Biochemist: The target is a phage head-tail adapter protein from Clostridiaceae.

Target sequence: MSINSNMKPIMLQKKGKVKSPTGAPKEQWVDVKIINVAIFKTNDMLNTNSTKYNESSHTGLTFYKDVKEGINRLIKDNLVYNVTSANSQGRLNNLLLKVVDTNV

Starting minibinder: SELFGLPVTIKMIRSIQKDQMKSSKDPKAVKKAHDKILKKVEKKVGSKKDDASLTFKSMMKIIKDVLKEDKANKKYILLFPVGVLQAVMEAQ

Modelled complex:
């Protein structure tokens, strides 16, 4: 199995501050760039049907190092993956991800 | 899948424990949870040597068994499959 064969292009976003029409600062997510990330579900690795494992339901592996919890999120189509932890100590950046439900 | 057949060495397991203890606010709880995993691995492979190994599939089964046995430390036990995945992928 190759890590490259599991990599998919995904939009990296960054939390930014912009001014509203009234001049007050507001936070919004801005696109940074497309990065390649392999995303794995924890339940699939453990071969379990339980959905009550923790809020970090996915793991992302990427060679892109500038992904940080609380600052970045990943967007694939209509899914949002919040980065709840990033560990760049290894050759790969290891991301703990939480899928955010969208009501759109 | 090819992932489930990839080897996991005892060296990887010890490195994962060390790294996760270093980054944790409760390294004693991490160590306790991961020692249960390591003890089961050593028993299954019949060795404590760094180059002794088991498959990723067998590793996940051991982690799943520990999760069933120790629900109080579930938070720390669930970090281990993440670390194993990273270690196996980096060895490729």

Structural biologist: All structures and binding outcomes here are computed predictions, not measurements.

Biochemist: Label the binder mutant Leu79 to Met plus Val82 to Ala as a gain, a loss or neutral.

Structural biologist: A predicted gain, so it becomes the parent sequence. Both sit in helix 4. Val82 lay against target Leu96; the smaller Ala82 meets target Thr59, and its backbone hydrogen-bonds to target Asn94. Met79, like the leucine, only grazes target Leu96. The helix may settle closer, but either substitution could be responsible.

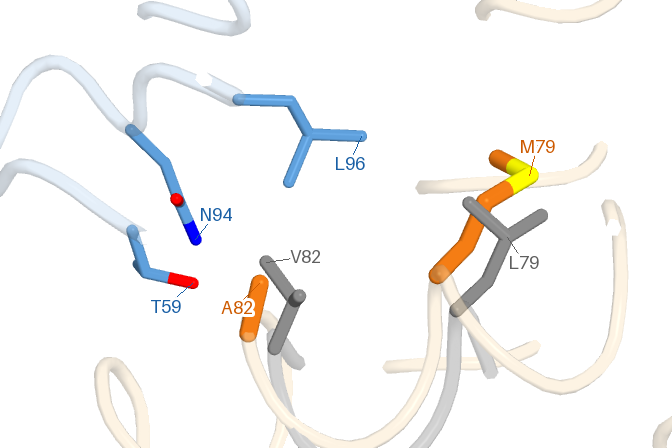
Val82 to Ala and Leu79 to Met (old gray, new orange) near target Thr59, Asn94 and Leu96 (blue). The close-ups each come from a single predicted structure, whose polar contacts are dashed; the text goes by what most predictions agree on, which may be fewer bonds.

Biochemist: Is the binder improved by Gly83 to Ser?

Structural biologist: It appears not; predicted binding hardly changes, so Gly83 stays. Either residue at this helix 4 position merely brushes target Asn94.

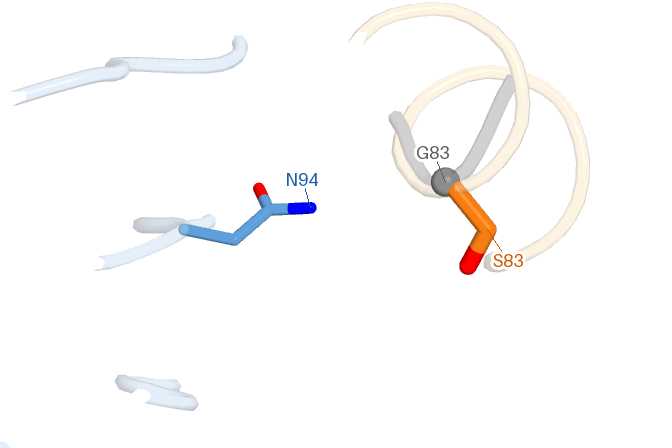
Gly83 to Ser beside target Asn94.

Biochemist: Does Leu78 to Ala with Leu85 to Arg enhance affinity over the parent sequence?

Structural biologist: No, predicted affinity is greatly diminished. In helix 4, Leu78 rested on target Tyr53, and Leu85 among target Phe40, Met45, Thr59 and Leu61. The mutant cannot be placed reliably. Burying a charge in that greasy patch is probably costly, though trimming Leu78 may also hurt.

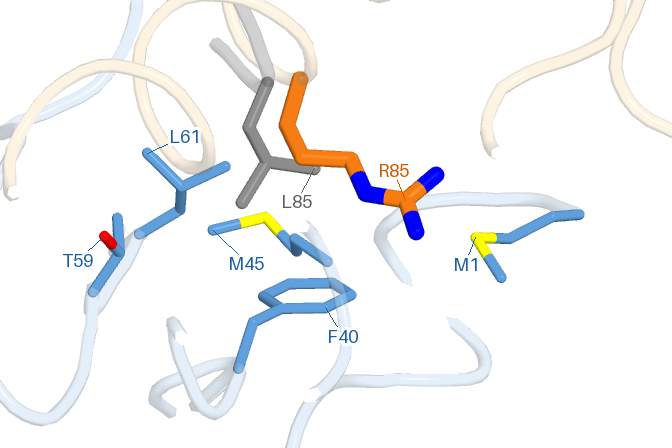
Leu85 to Arg, overlaid on the parent's pose, with target Phe40, Met45 and Leu61.

Biochemist: Evaluate Ser1 to Asp with Gln86 to His.

Structural biologist: It is predicted to underperform the parent sequence. Binder position 1 makes no lasting contact either way. In helix 4, Gln86 touched target Leu61 and hydrogen-bonded to target Asn94 and the Leu92 backbone. His86 bonds to target Gln89 instead, apparently a poor trade, despite a new salt bridge from binder Glu90 to target Arg91.

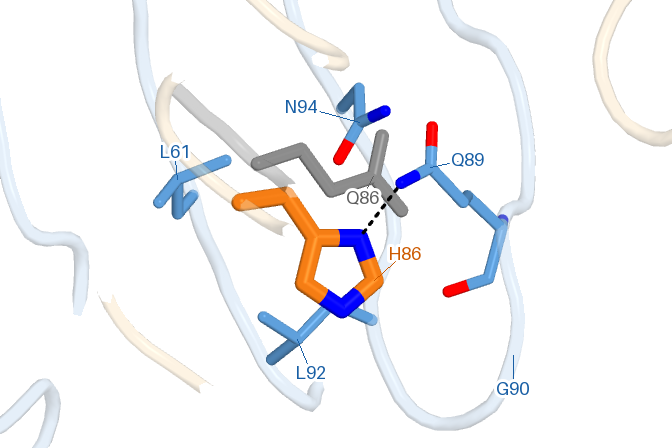
Gln86 to His near target Leu61, Gln89, Leu92 and Asn94.

Biochemist: I'm curious whether Val45 to Thr with Pro81 to Met holds the target more firmly.

Structural biologist: Yes, far more firmly in the prediction, and both carry forward. Binder position 45, in helix 2, stays off the interface. Pro81 scarcely reached target Met45 and Leu46, whereas Met81 nestles against both and target Thr42. Filling that hydrophobic space, and relieving helix 4 of a proline, plausibly helps, although neither substitution appears alone.

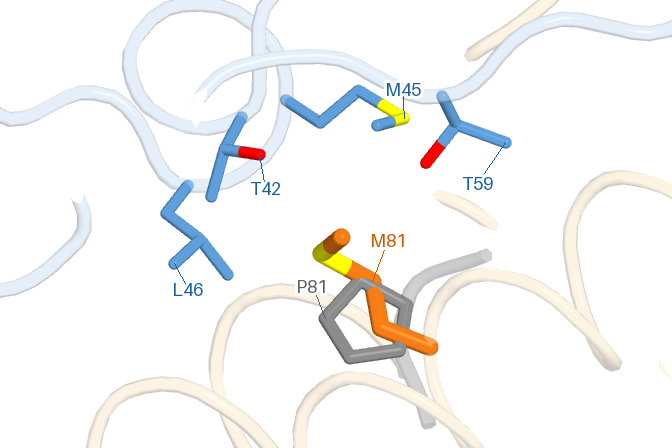
Pro81 to Met with target Thr42, Met45 and Leu46.

Biochemist: True or false: Phe4 to Leu with Ala82 to Lys binds about as well as the parent sequence.

Structural biologist: False; predicted binding is far worse, with no dependable arrangement of the complex. Phe4, in the binder's opening loop, contacted target Met45, and Ala82 sat against target Asn94. Lysine may be too long for that space, and losing the aromatic ring could contribute.

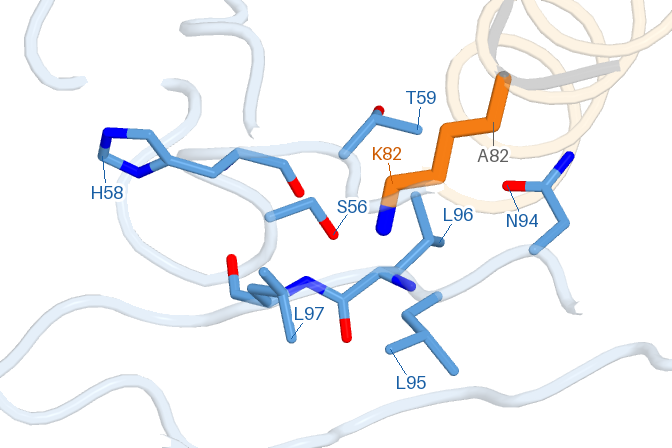
Ala82 to Lys, overlaid on the parent's pose, with target Thr59, Asn94 and Leu96.

Biochemist: Gain, loss or neutral for Leu3 to Gln with Leu78 to Ser?

Structural biologist: A predicted loss. Binder position 3 swaps packing against target Met1 for a hydrogen bond to target Asn6. Position 78 leaves target Tyr53 for target Glu55 and Leu96. Binder lysines now reach that tyrosine, but binder Leu67 loses it, and Phe4 loses target Met45. Polar replacements seem to loosen these hydrophobic contacts.

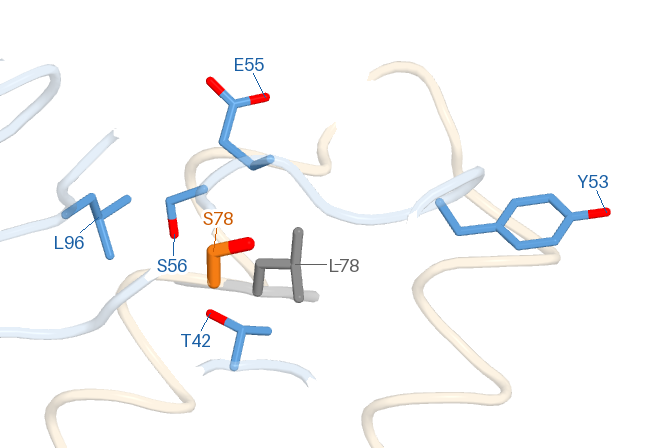
Leu78 to Ser near target Tyr53, Glu55 and Leu96.

Biochemist: Is the binder improved by Leu78 to Lys alone?

Structural biologist: It appears not; modelled binding worsens sharply. Lys78 only skims target Asn54 and Leu96, and both it and binder Leu67 lose target Tyr53. That ring evidently prefers a nonpolar partner here.

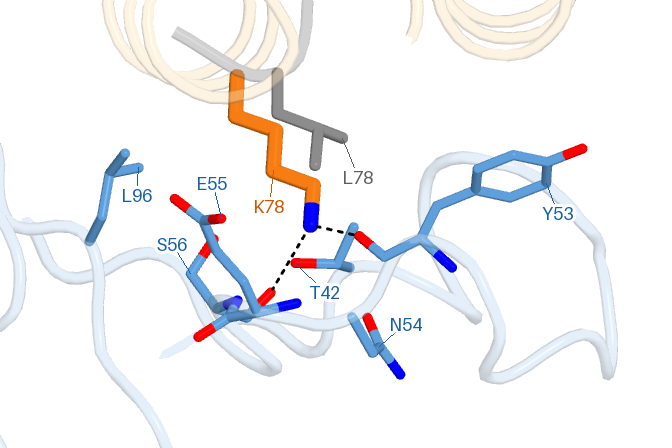
Leu78 to Lys near target Tyr53, Asn54 and Leu96.

Biochemist: Does Lys64 to Leu with Gln86 to Leu enhance affinity?

Structural biologist: No, predicted affinity is comparable, and neither is kept. In helix 3, position 64 shifts from target Leu46 to Thr48. Leu86 retains target Leu61 and adds target Gln89 and Leu92, so extra contacts need not bring a gain.

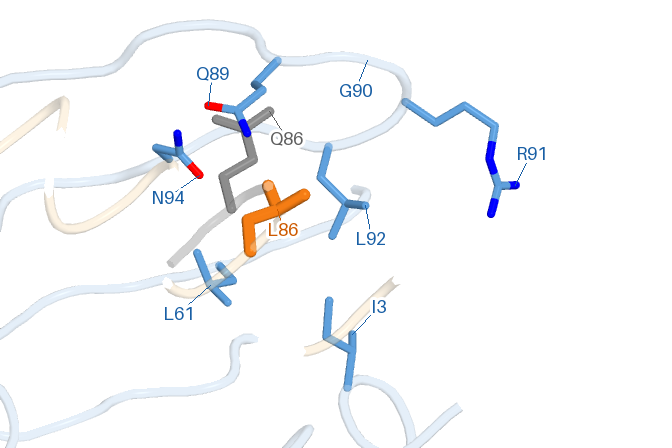
Gln86 to Leu with target Leu61, Gln89 and Leu92.

Biochemist: Evaluate Leu85 to Gly against the parent sequence.

Structural biologist: It is expected to underperform badly, and its placement is uncertain. Glycine removes the side chain that joined target Phe40, Met45 and Leu61, probably leaving a cavity and weakening the helix too.

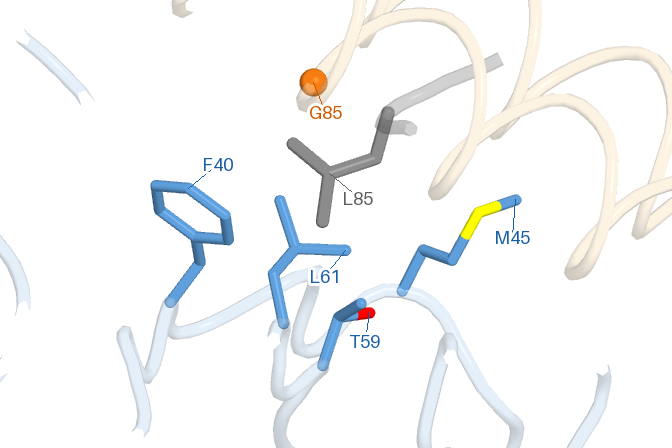
Leu85 to Gly facing target Phe40, Met45 and Leu61.

Biochemist: I'd like to know whether Ala82 to Gln with Leu85 to Trp grips more firmly.

Structural biologist: No, much less firmly, by prediction. Gln82 keeps target Asn94 and adds hydrogen bonds to target Thr59 and the Leu95 backbone. Trp85 keeps leucine's partners and spreads to target Ala38, Ile39, Thr59 and Gly60. These contacts don't explain the loss; crowding is one possibility.

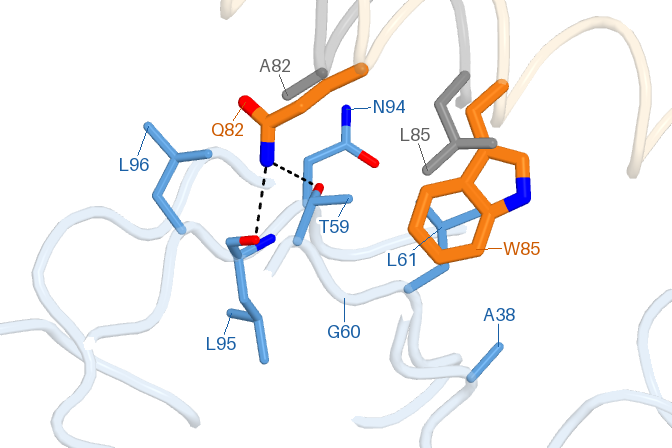
Leu85 to Trp and Ala82 to Gln with target Ala38, Thr59, Leu61 and Asn94.

Biochemist: Claim: the Leu3 to Lys mutant and the parent sequence bind about equally.

Structural biologist: False; the mutant is predicted to bind worse. Leu3 leaned on target Met1, which lysine hardly reaches. Binder Phe4 also loses target Met45, and binder Met89 loses target Met1, suggesting that Leu3 holds a small hydrophobic cluster together.

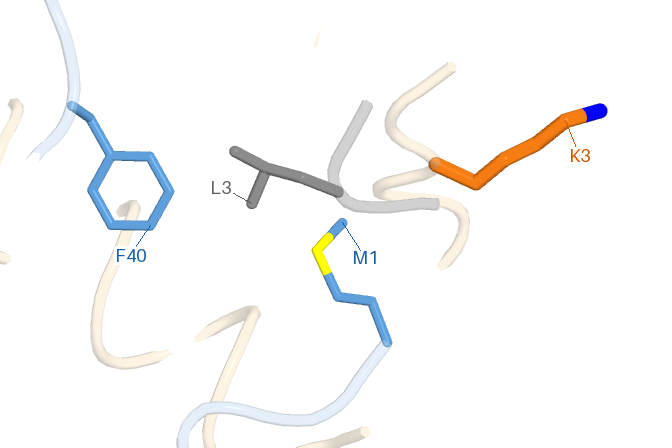
Leu3 to Lys near target Met1 and Phe40.

Biochemist: How would you label Lys74 to Asn with Met81 to Phe?

Structural biologist: A computed loss. In helix 4, Lys74 hydrogen-bonded to the backbone of target Lys52 and lay along target Tyr53; the shorter asparagine just grazes the ring. Phe81 keeps methionine's partners, but binder Leu85 loses target Leu61, and Phe4 loses target Met45. Lost reach, a rigid ring or both could be responsible.

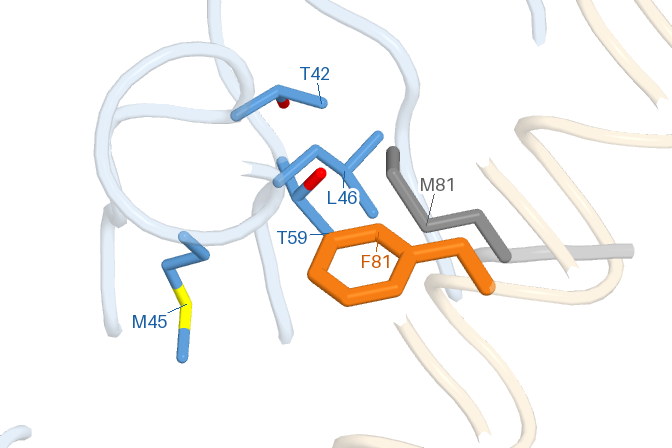
Met81 to Phe with target Thr42, Met45 and Leu46.

Biochemist: Does Gln92 to Trp improve the binder?

Structural biologist: Apparently not; predicted binding is similar, so Gln92 stays. Tryptophan turns a glancing contact with target Met1 into packing and a backbone hydrogen bond, but contacts between two chain ends may be too mobile to matter.

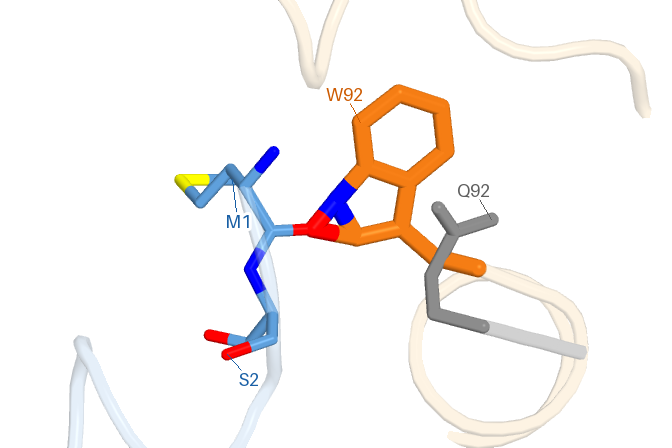
Gln92 to Trp beside target Met1 and Ser2.

Biochemist: Is affinity enhanced by Ser1 to Gln with Lys74 to Arg?

Structural biologist: No, it is modelled as comparable, and the parent sequence stands. Binder position 1 remains unengaged. Arginine, also long and positive, preserves the contacts with target Lys52 and Tyr53, adding target Glu55 without evident benefit.

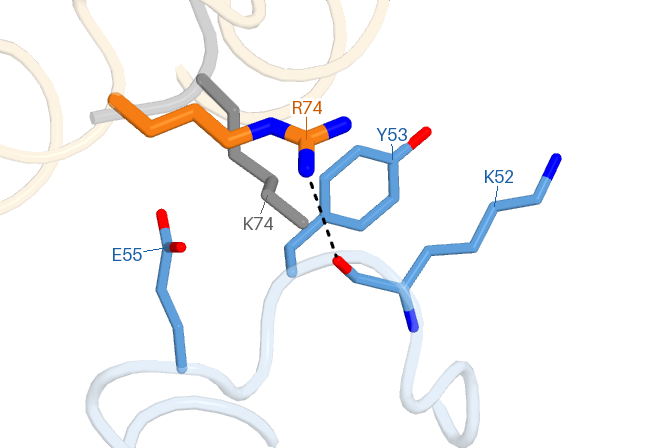
Lys74 to Arg with target Lys52, Tyr53 and Glu55.

Biochemist: Evaluate Ser1 to Glu with Leu85 to Tyr.

Structural biologist: It is predicted to fall far below the parent sequence. Glu1 finds no steady partner, and Tyr85 touches target Phe40, Met45 and Leu61 as leucine did. The contacts give no explanation, though tyrosine's bulk and hydroxyl may suit this patch poorly.

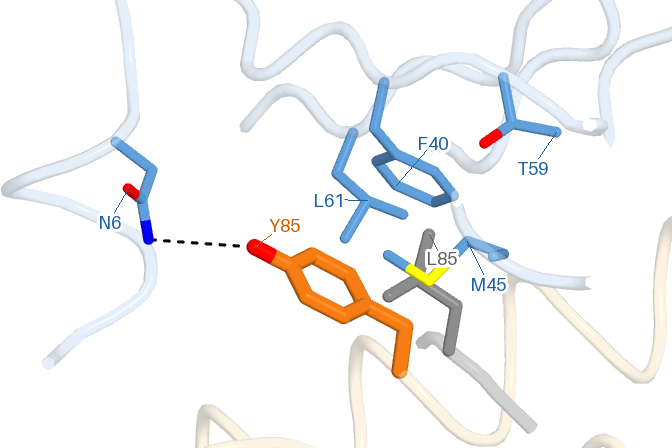
Leu85 to Tyr facing target Phe40, Met45 and Leu61.

Biochemist: I'm curious whether Gln86 to Ala leaves the target more firmly bound.

Structural biologist: Yes, more firmly in the model, and it is kept. Both residues contact target Leu61, so that doesn't explain the gain. Alanine favors helices and may let this one seat more closely.

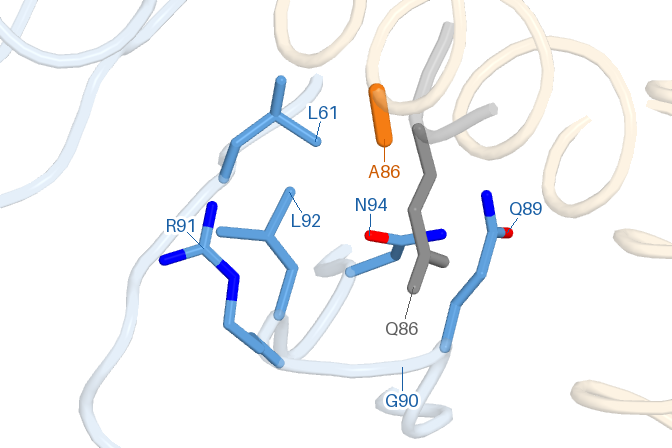
Gln86 to Ala near target Leu61, Gln89 and Asn94.

Biochemist: Which design is best overall?

Structural biologist: That mutant, predicted to bind far better than the start. It carries Val45 to Thr, Leu79 to Met, Pro81 to Met, Val82 to Ala and Gln86 to Ala.

Final sequence: SELFGLPVTIKMIRSIQKDQMKSSKDPKAVKKAHDKILKKVEKKTGSKKDDASLTFKSMMKIIKDVLKEDKANKKYILMFMAGVLAAVMEAQ

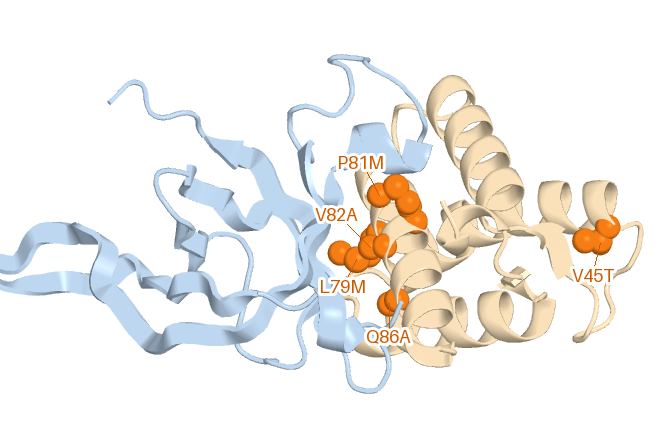
The final complex, target pale blue and binder pale orange, with substituted side chains as orange spheres.

Biochemist: What does this target want from a binder?

Structural biologist: The predictions favor a closely fitted hydrophobic face on helix 4: Leu85 against target Phe40, Met45 and Leu61; flexible Met81 against target Thr42, Met45 and Leu46; and Leu78 against target Tyr53. Alongside, they favor small alanines at 82 and 86, with Met79 reaching target Asn94 and Leu96.

At the edges, they favor nonpolar Leu3 on target Met1 and accept lysine or arginine at binder position 74. In the final model, helix 1 also hydrogen-bonds along target Asn87 to Gly90, and binder Glu90 pairs with target Arg91.

They disfavor lysine at binder positions 3 and 78, and glycine at 85. Judging from paired substitutions only, also avoid other polar residues at 3 and 78, long side chains at 82, and charged or large aromatic ones at 85.